Interviewer: The target is a Nitrosopumilus output domain-containing protein from Thermococcus: MKAELNRALIVATAKELLSQFGPHFLPTLEAYLRAKYNATLEIAGEDPAKFYRAVEELFGEFGASMFFYNLLMELHLKPDKRDKETVIALLKKFAGVEDGE

The starting antibody Fv, with each chain numbered sequentially, is: VH: QITLKESGPTLVKPTQTLTLTCTVSGFSLKVYFVHWIRQPPGKALEWLGVIYALGGPSYNAAFMSRLTITKDNSKNQVVLTMNNMDPVDTATYYCAREDGIIPTIDYWGQGTLVTVSS VL: DIQMTQSPSSLSASVGDRVTITCKASQDINDLLAWYQQKPGKAPKLLIYDASNRFTGVPDRFSGSGYGTDFTFTISSLQPEDIATYFCQQDESTEYTFGQGTKLEIK

Folding the sequences together gives this model.
Amino acid sequence: MKAELNRALIVATAKELLSQFGPHFLPTLEAYLRAKYNATLEIAGEDPAKFYRAVEELFGEFGASMFFYNLLMELHLKPDKRDKETVIALLKKFAGVEDGE
Amino acid sequence: QITLKESGPTLVKPTQTLTLTCTVSGFSLKVYFVHWIRQPPGKALEWLGVIYALGGPSYNAAFMSRLTITKDNSKNQVVLTMNNMDPVDTATYYCAREDGIIPTIDYWGQGTLVTVSS
Amino acid sequence: DIQMTQSPSSLSASVGDRVTITCKASQDINDLLAWYQQKPGKAPKLLIYDASNRFTGVPDRFSGSGYGTDFTFTISSLQPEDIATYFCQQDESTEYTFGQGTKLEIK
């Protein structure tokens, strides 16, 4: 219930950020997800680890770091460590997709 | 070159509303966050709030009832509005930038003096 | 709120001296602490982030260390241009808090 709302919020916020960063980011990521992962942007809420990997593959380490820090801060999920594993864990917990929630 | 500049200095009477404009250059408000911080005379710096890339704000709980932060990405402007000013609000007000790669406040404006006097 | 207690409040030292300033957090903030330099009438400048990382363009004589609650800022060899107030800031919480500052003077 809360998890479904939170997943939708991740997806909506990610969409808004990508659109704001520039006109090509969202369409490019959507096409990439479709082609390589047979997925939509919904993967941002459903499988944050795979979403992180896709963004990193497409936009590089710096691009992914900046995007995910923006995403977390918009969601009020300030990380206590600035590494990729912490970012993914926070998103998984918020989305309700980690084991032993 | 990254710069932030606060409007002012400003003299405000008690109960009036303060409006400060931070004009930024050398970075995009679409990606970077801007904070407002103040320093009362002889006292420690006090964080007021931040506006995020998508325009969502976060406020210090002590001020959130009378504080509004907004921005206009196309004008490179971040606006602080603080209602019901009181003499204890006399301070130097700063705007400052935060990015996502070094997620800390990295560049500050010069500050602007706000005096609240009857 | 996370309180930041900084010491000393003022310090006088000679050119070439090693200067040490400490900052103590009221709770564990990991390494999420920054150090700033502020000269009179000027904007604060970031020197150190994440307790120990020098910001771009910051001279090697400035350094920081610490983890948890106890943090140290060091100037290895004081220069005349280092006259300023130095303060720490915790970055663990969105509601940022600052040390009261250390005024550094050169004799």

None of these binders has been made or tested, so every structure and outcome is a prediction.

What does heavy-chain P103Q, in CDR-H3, do?

Designer: It improves predicted binding and becomes part of the working design. The proline rests against target Y69 and R82, with a backbone hydrogen bond to R82. Glutamine keeps all of that and adds a side-chain hydrogen bond to R82, which plausibly explains the gain. The light chain also picks up contacts with target K81 and R82, although light-chain E92 comes close to the similarly charged target D80.

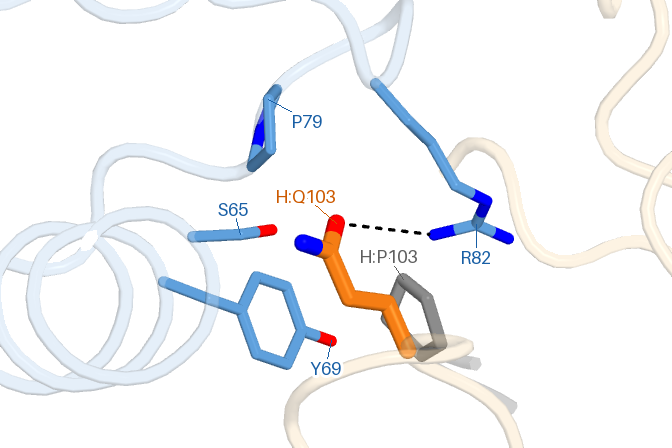
Heavy-chain P103Q, with the old side chain in gray, the new one in orange, and target S65, Y69, P79 and R82 in blue. Throughout, dashed lines are the polar contacts of just the one model drawn; the text follows the consensus of the predictions, so the two can differ.

Interviewer: How about heavy-chain F33R, in CDR-H1?

Designer: That design ranks lower, so phenylalanine stays. Its ring lies against target Y69, N70 and M73. Arginine still reaches M73, hydrogen-bonds to N70 and forms a salt bridge with target E74, but it gives up Y69. Heavy-chain K30 and A53 also lose their backbone hydrogen bonds to target Q20. The new polar contacts apparently cannot make up for those losses.

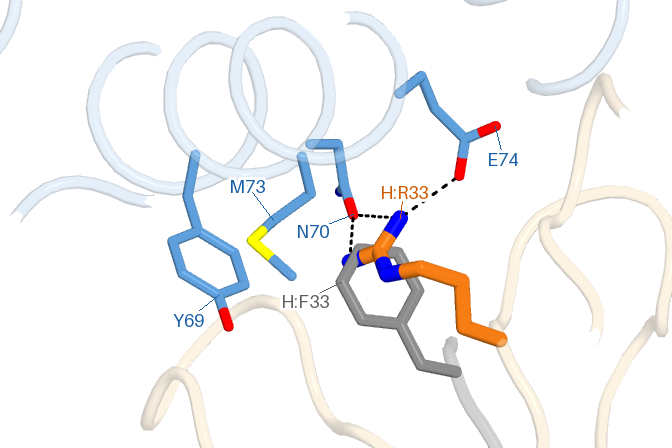
Heavy-chain F33R beside target Y69, N70, M73 and E74.

Interviewer: What happens with heavy-chain L54D, in CDR-H2?

Designer: Predicted binding is sharply reduced. Leucine nestles among target E16, L17, Q20 and E74, with a backbone hydrogen bond to E74. The aspartate design has no reliable bound structure, so I can only infer that a short, negative side chain suits a site flanked by glutamates poorly.

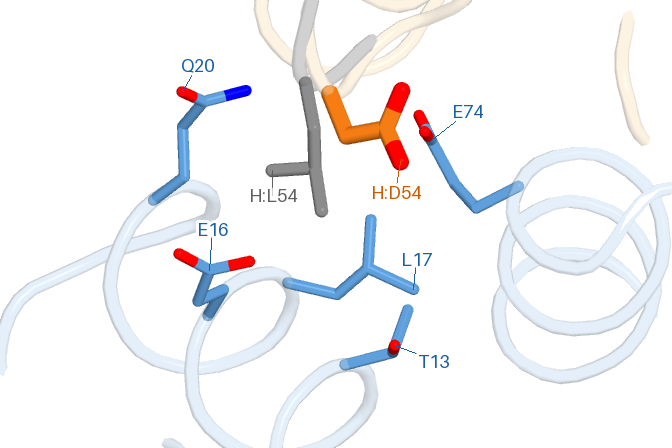
Heavy-chain L54D laid onto the working design's pose, with target T13, E16, L17, Q20 and E74.

Interviewer: And heavy-chain E98Y, in CDR-H3?

Designer: It is a far poorer predicted binder. The glutamate both touches target Y69 and hydrogen-bonds to it, and a carboxylate is a natural partner for a tyrosine hydroxyl. A bulky ring may disrupt that pairing, but the variant's placement is too uncertain to tell.

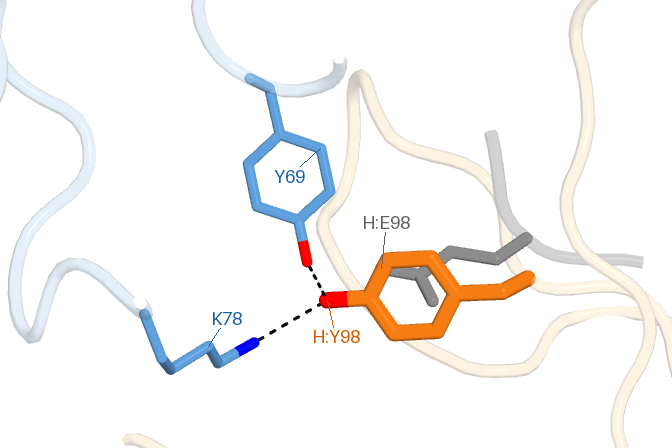
Heavy-chain E98Y with target Y69 and K78.

Interviewer: How does heavy-chain L54H compare with the working design?

Designer: It ranks far lower, with no trustworthy pose to inspect. Histidine is mostly uncharged, so repulsion from the target's glutamates cannot be the whole story at this position. Leucine's shape and nonpolar surface probably matter too.

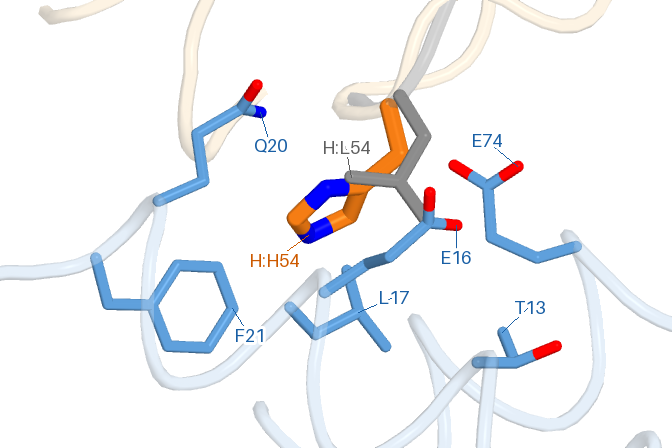
Heavy-chain L54H overlaid on the working design's pose, among target E16, L17, Q20, F21 and E74.

Interviewer: What comes of heavy-chain Q103Y?

Designer: It underperforms in silico, and glutamine stays. Tyrosine keeps the contacts with target Y69 and R82, including the backbone hydrogen bond, and also reaches target P79. It lacks glutamine's side-chain hydrogen bond to R82, as proline does. That suggests the bond is worth more here than extra surface, although contacts shift elsewhere too.

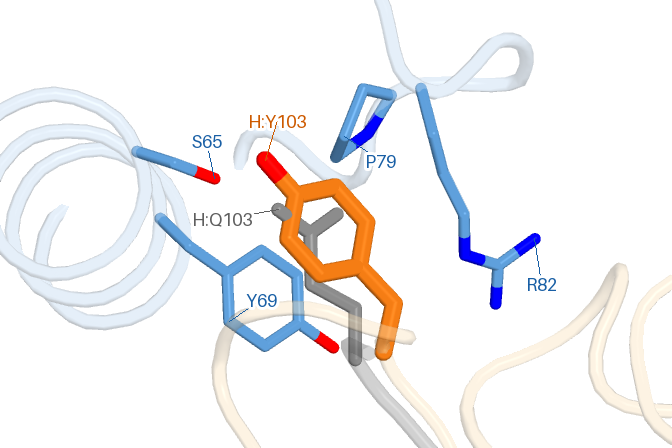
Heavy-chain Q103Y near target S65, Y69, P79 and R82.

Interviewer: In the same loop, what about heavy-chain D99Y?

Designer: Predicted binding is essentially unchanged, and the working design keeps aspartate. That residue only grazes target M66, and tyrosine merely brushes target F62 and M66. Nearby, a backbone hydrogen bond to target R82 passes from heavy-chain Q103 to I102. Neither side chain at position 99 seems engaged enough to matter much.

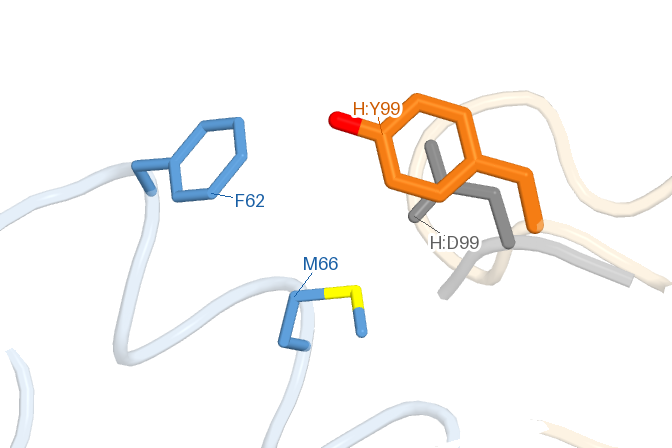
Heavy-chain D99Y with target F62 and M66.

Interviewer: Where does heavy-chain L54Y land?

Designer: It ranks far below the working design. No dependable complex emerges to compare with leucine's fit against target E16, L17, Q20 and E74. Tyrosine offers plenty of nonpolar surface, so its large, flat ring may simply be too much for that space.

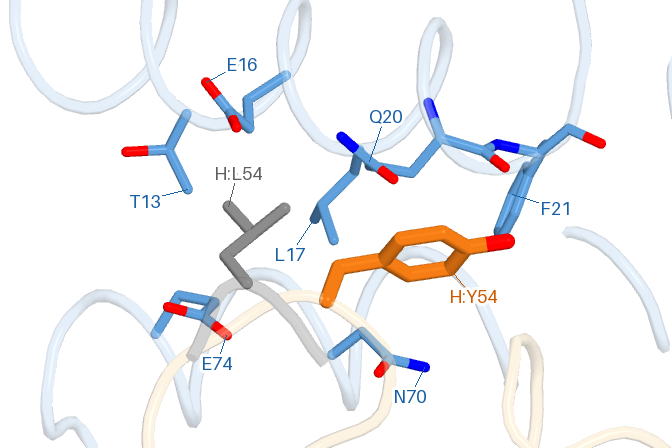
Heavy-chain L54Y amid target E16, L17, Q20, F21, N70 and E74.

Interviewer: What is the effect of light-chain L32F, in CDR-L1?

Designer: The change is predicted to diminish binding. Leucine sits against target D80 and R82, and phenylalanine extends that to target K81. However, light-chain D91 loses its salt bridge with target K78, and light-chain N30 loses contact with K81. The larger ring may gain its contact at its neighbors' expense.

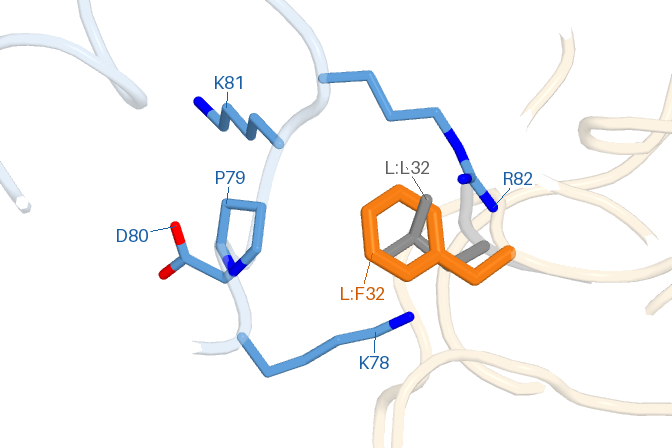
Light-chain L32F alongside target K78, P79, D80, K81 and R82.

Interviewer: And heavy-chain A53R, in CDR-H2?

Designer: That design underperforms by a wide margin in silico. Alanine makes backbone hydrogen bonds to target Q20 and E74, which require the loop to approach closely. Arginine could in principle pair with E74, but its bulk may prevent that approach. Without a credible pose, this remains an inference.

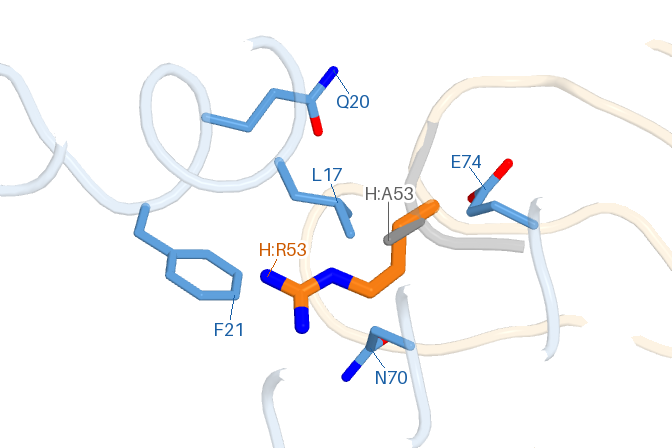
Heavy-chain A53R with target L17, Q20, F21, N70 and E74.

Interviewer: How does heavy-chain G100F, in CDR-H3, fare?

Designer: It outperforms the working design in silico and is carried forward. Glycine has only glancing contact with target S65, M66 and Y69, whereas phenylalanine settles against target F62, M66 and Y69. Covering that aromatic and methionine surface with a nonpolar ring is the likely benefit. Heavy-chain V31 and I102 also gain backbone hydrogen bonds to target N70 and R82, respectively. In exchange, heavy-chain I101 leaves target M66, and light-chain N30 loses its hold on target D80 and K81.

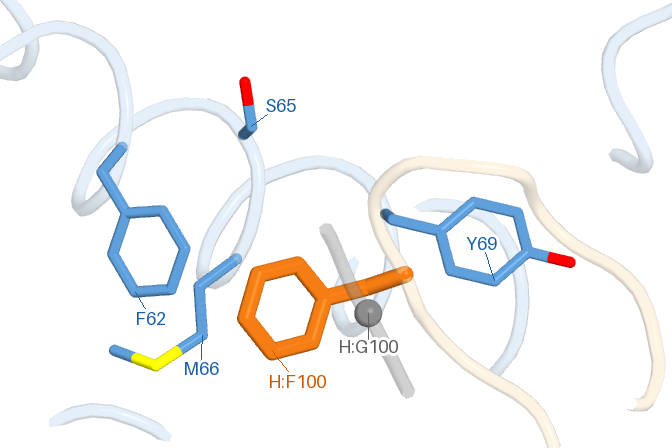
Heavy-chain G100F beside target F62, S65, M66 and Y69.

Interviewer: With that phenylalanine in place, what does heavy-chain L54Y do?

Designer: Predicted binding is again greatly reduced, and again the complex cannot be modelled with confidence. Leucine still occupies the same site by target L17 and E74, and the added CDR-H3 contacts do not appear to compensate for replacing it.

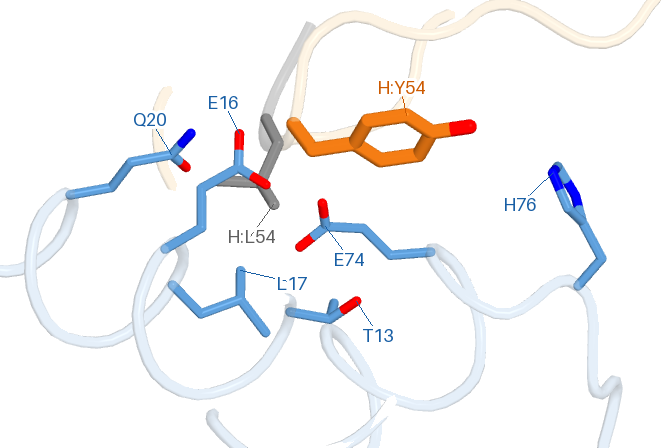
Heavy-chain L54Y with target T13, E16, L17, Q20, E74 and H76.

Interviewer: What about light-chain D50R, in CDR-L2?

Designer: It is a much poorer predicted binder. Aspartate forms a salt bridge with target R82. Arginine still touches R82, but now sets one positive charge beside another. Turning attraction into repulsion is the most likely cause.

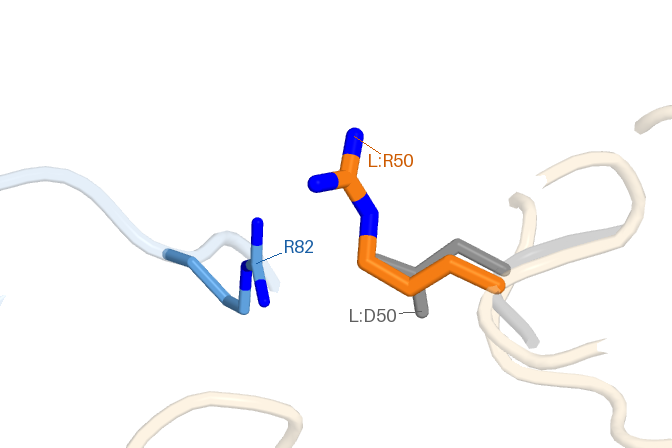
Light-chain D50R and target R82.

Interviewer: How does light-chain E92Y, in CDR-L3, turn out?

Designer: It is predicted to boost binding, and it joins the working design. Its own contacts explain little: glutamate just skims target K78, and tyrosine skims K78 and target D80. Removing a negative charge near D80 may help, as may the return of a hydrogen bond from light-chain N30 to the backbone of D80.

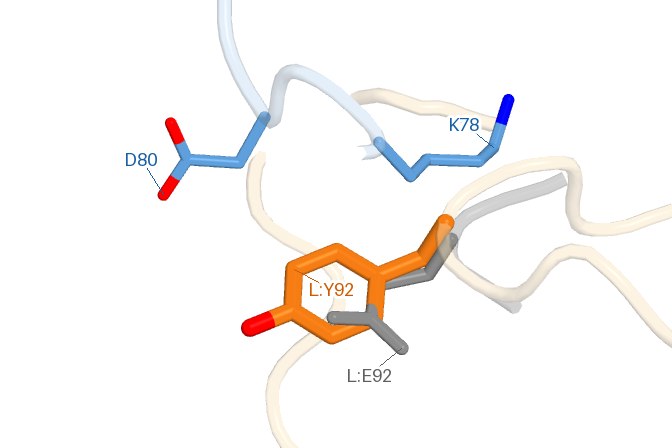
Light-chain E92Y near target K78 and D80.

Interviewer: And light-chain N30K, in CDR-L1?

Designer: It ranks about level with the working design, so asparagine stays. Lysine trades the hydrogen bond to the backbone of target D80 for a salt bridge and close contact with the same residue. The two arrangements seem to be of similar value, perhaps because charged groups pay a price for shedding water when they pair.

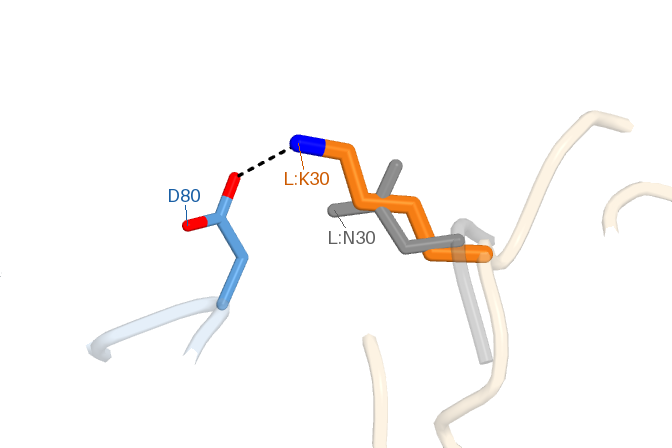
Light-chain N30K and target D80.

Interviewer: Which design is best overall?

Designer: The one combining heavy-chain G100F/P103Q with light-chain E92Y. It ranks far higher than the start, and its interface is predicted with confidence. Its sequence is: VH: QITLKESGPTLVKPTQTLTLTCTVSGFSLKVYFVHWIRQPPGKALEWLGVIYALGGPSYNAAFMSRLTITKDNSKNQVVLTMNNMDPVDTATYYCAREDFIIQTIDYWGQGTLVTVSS VL: DIQMTQSPSSLSASVGDRVTITCKASQDINDLLAWYQQKPGKAPKLLIYDASNRFTGVPDRFSGSGYGTDFTFTISSLQPEDIATYFCQQDYSTEYTFGQGTKLEIK

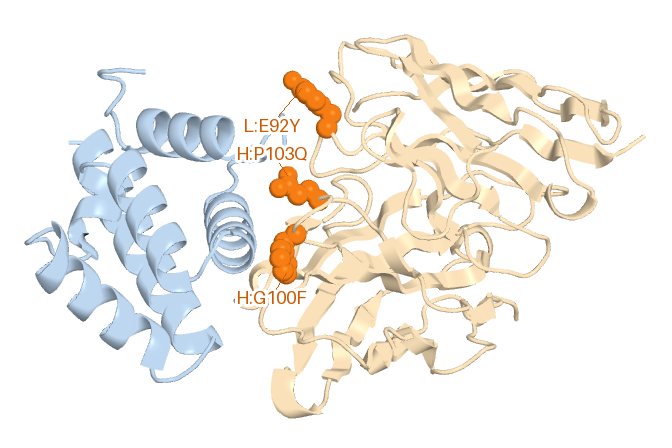
The whole final complex, with the target in pale blue, the binder in pale orange, and the side chains that differ from the start as orange spheres.

Interviewer: So what does this target want from a binder?

Designer: On the target's helices, the predictions favor well-fitted nonpolar side chains. Heavy-chain F100 covers target F62, M66 and Y69, heavy-chain F33 meets target Y69, N70 and M73, and heavy-chain L54 sits by target L17. Alongside these, they favor a small residue at heavy-chain 53, where the backbone does the bonding, and glutamate at heavy-chain 98 to pair with target Y69.

On the target loop from K78 to R82, they favor polar partners, especially for R82: a hydrogen bond from heavy-chain Q103 and salt bridges from light-chain D50 and D91. At the edge, light-chain 92 does better as tyrosine than as glutamate.

The predictions argue against aspartate, histidine or tyrosine at heavy-chain 54, tyrosine at heavy-chain 98, and arginine at heavy-chain 33, heavy-chain 53 or light-chain 50. An added ring pays where nonpolar target surface lies uncovered, as at heavy-chain 100, but not where it comes with the loss of a hydrogen bond or salt bridge to target R82 or K78, as at heavy-chain 103 and light-chain 32.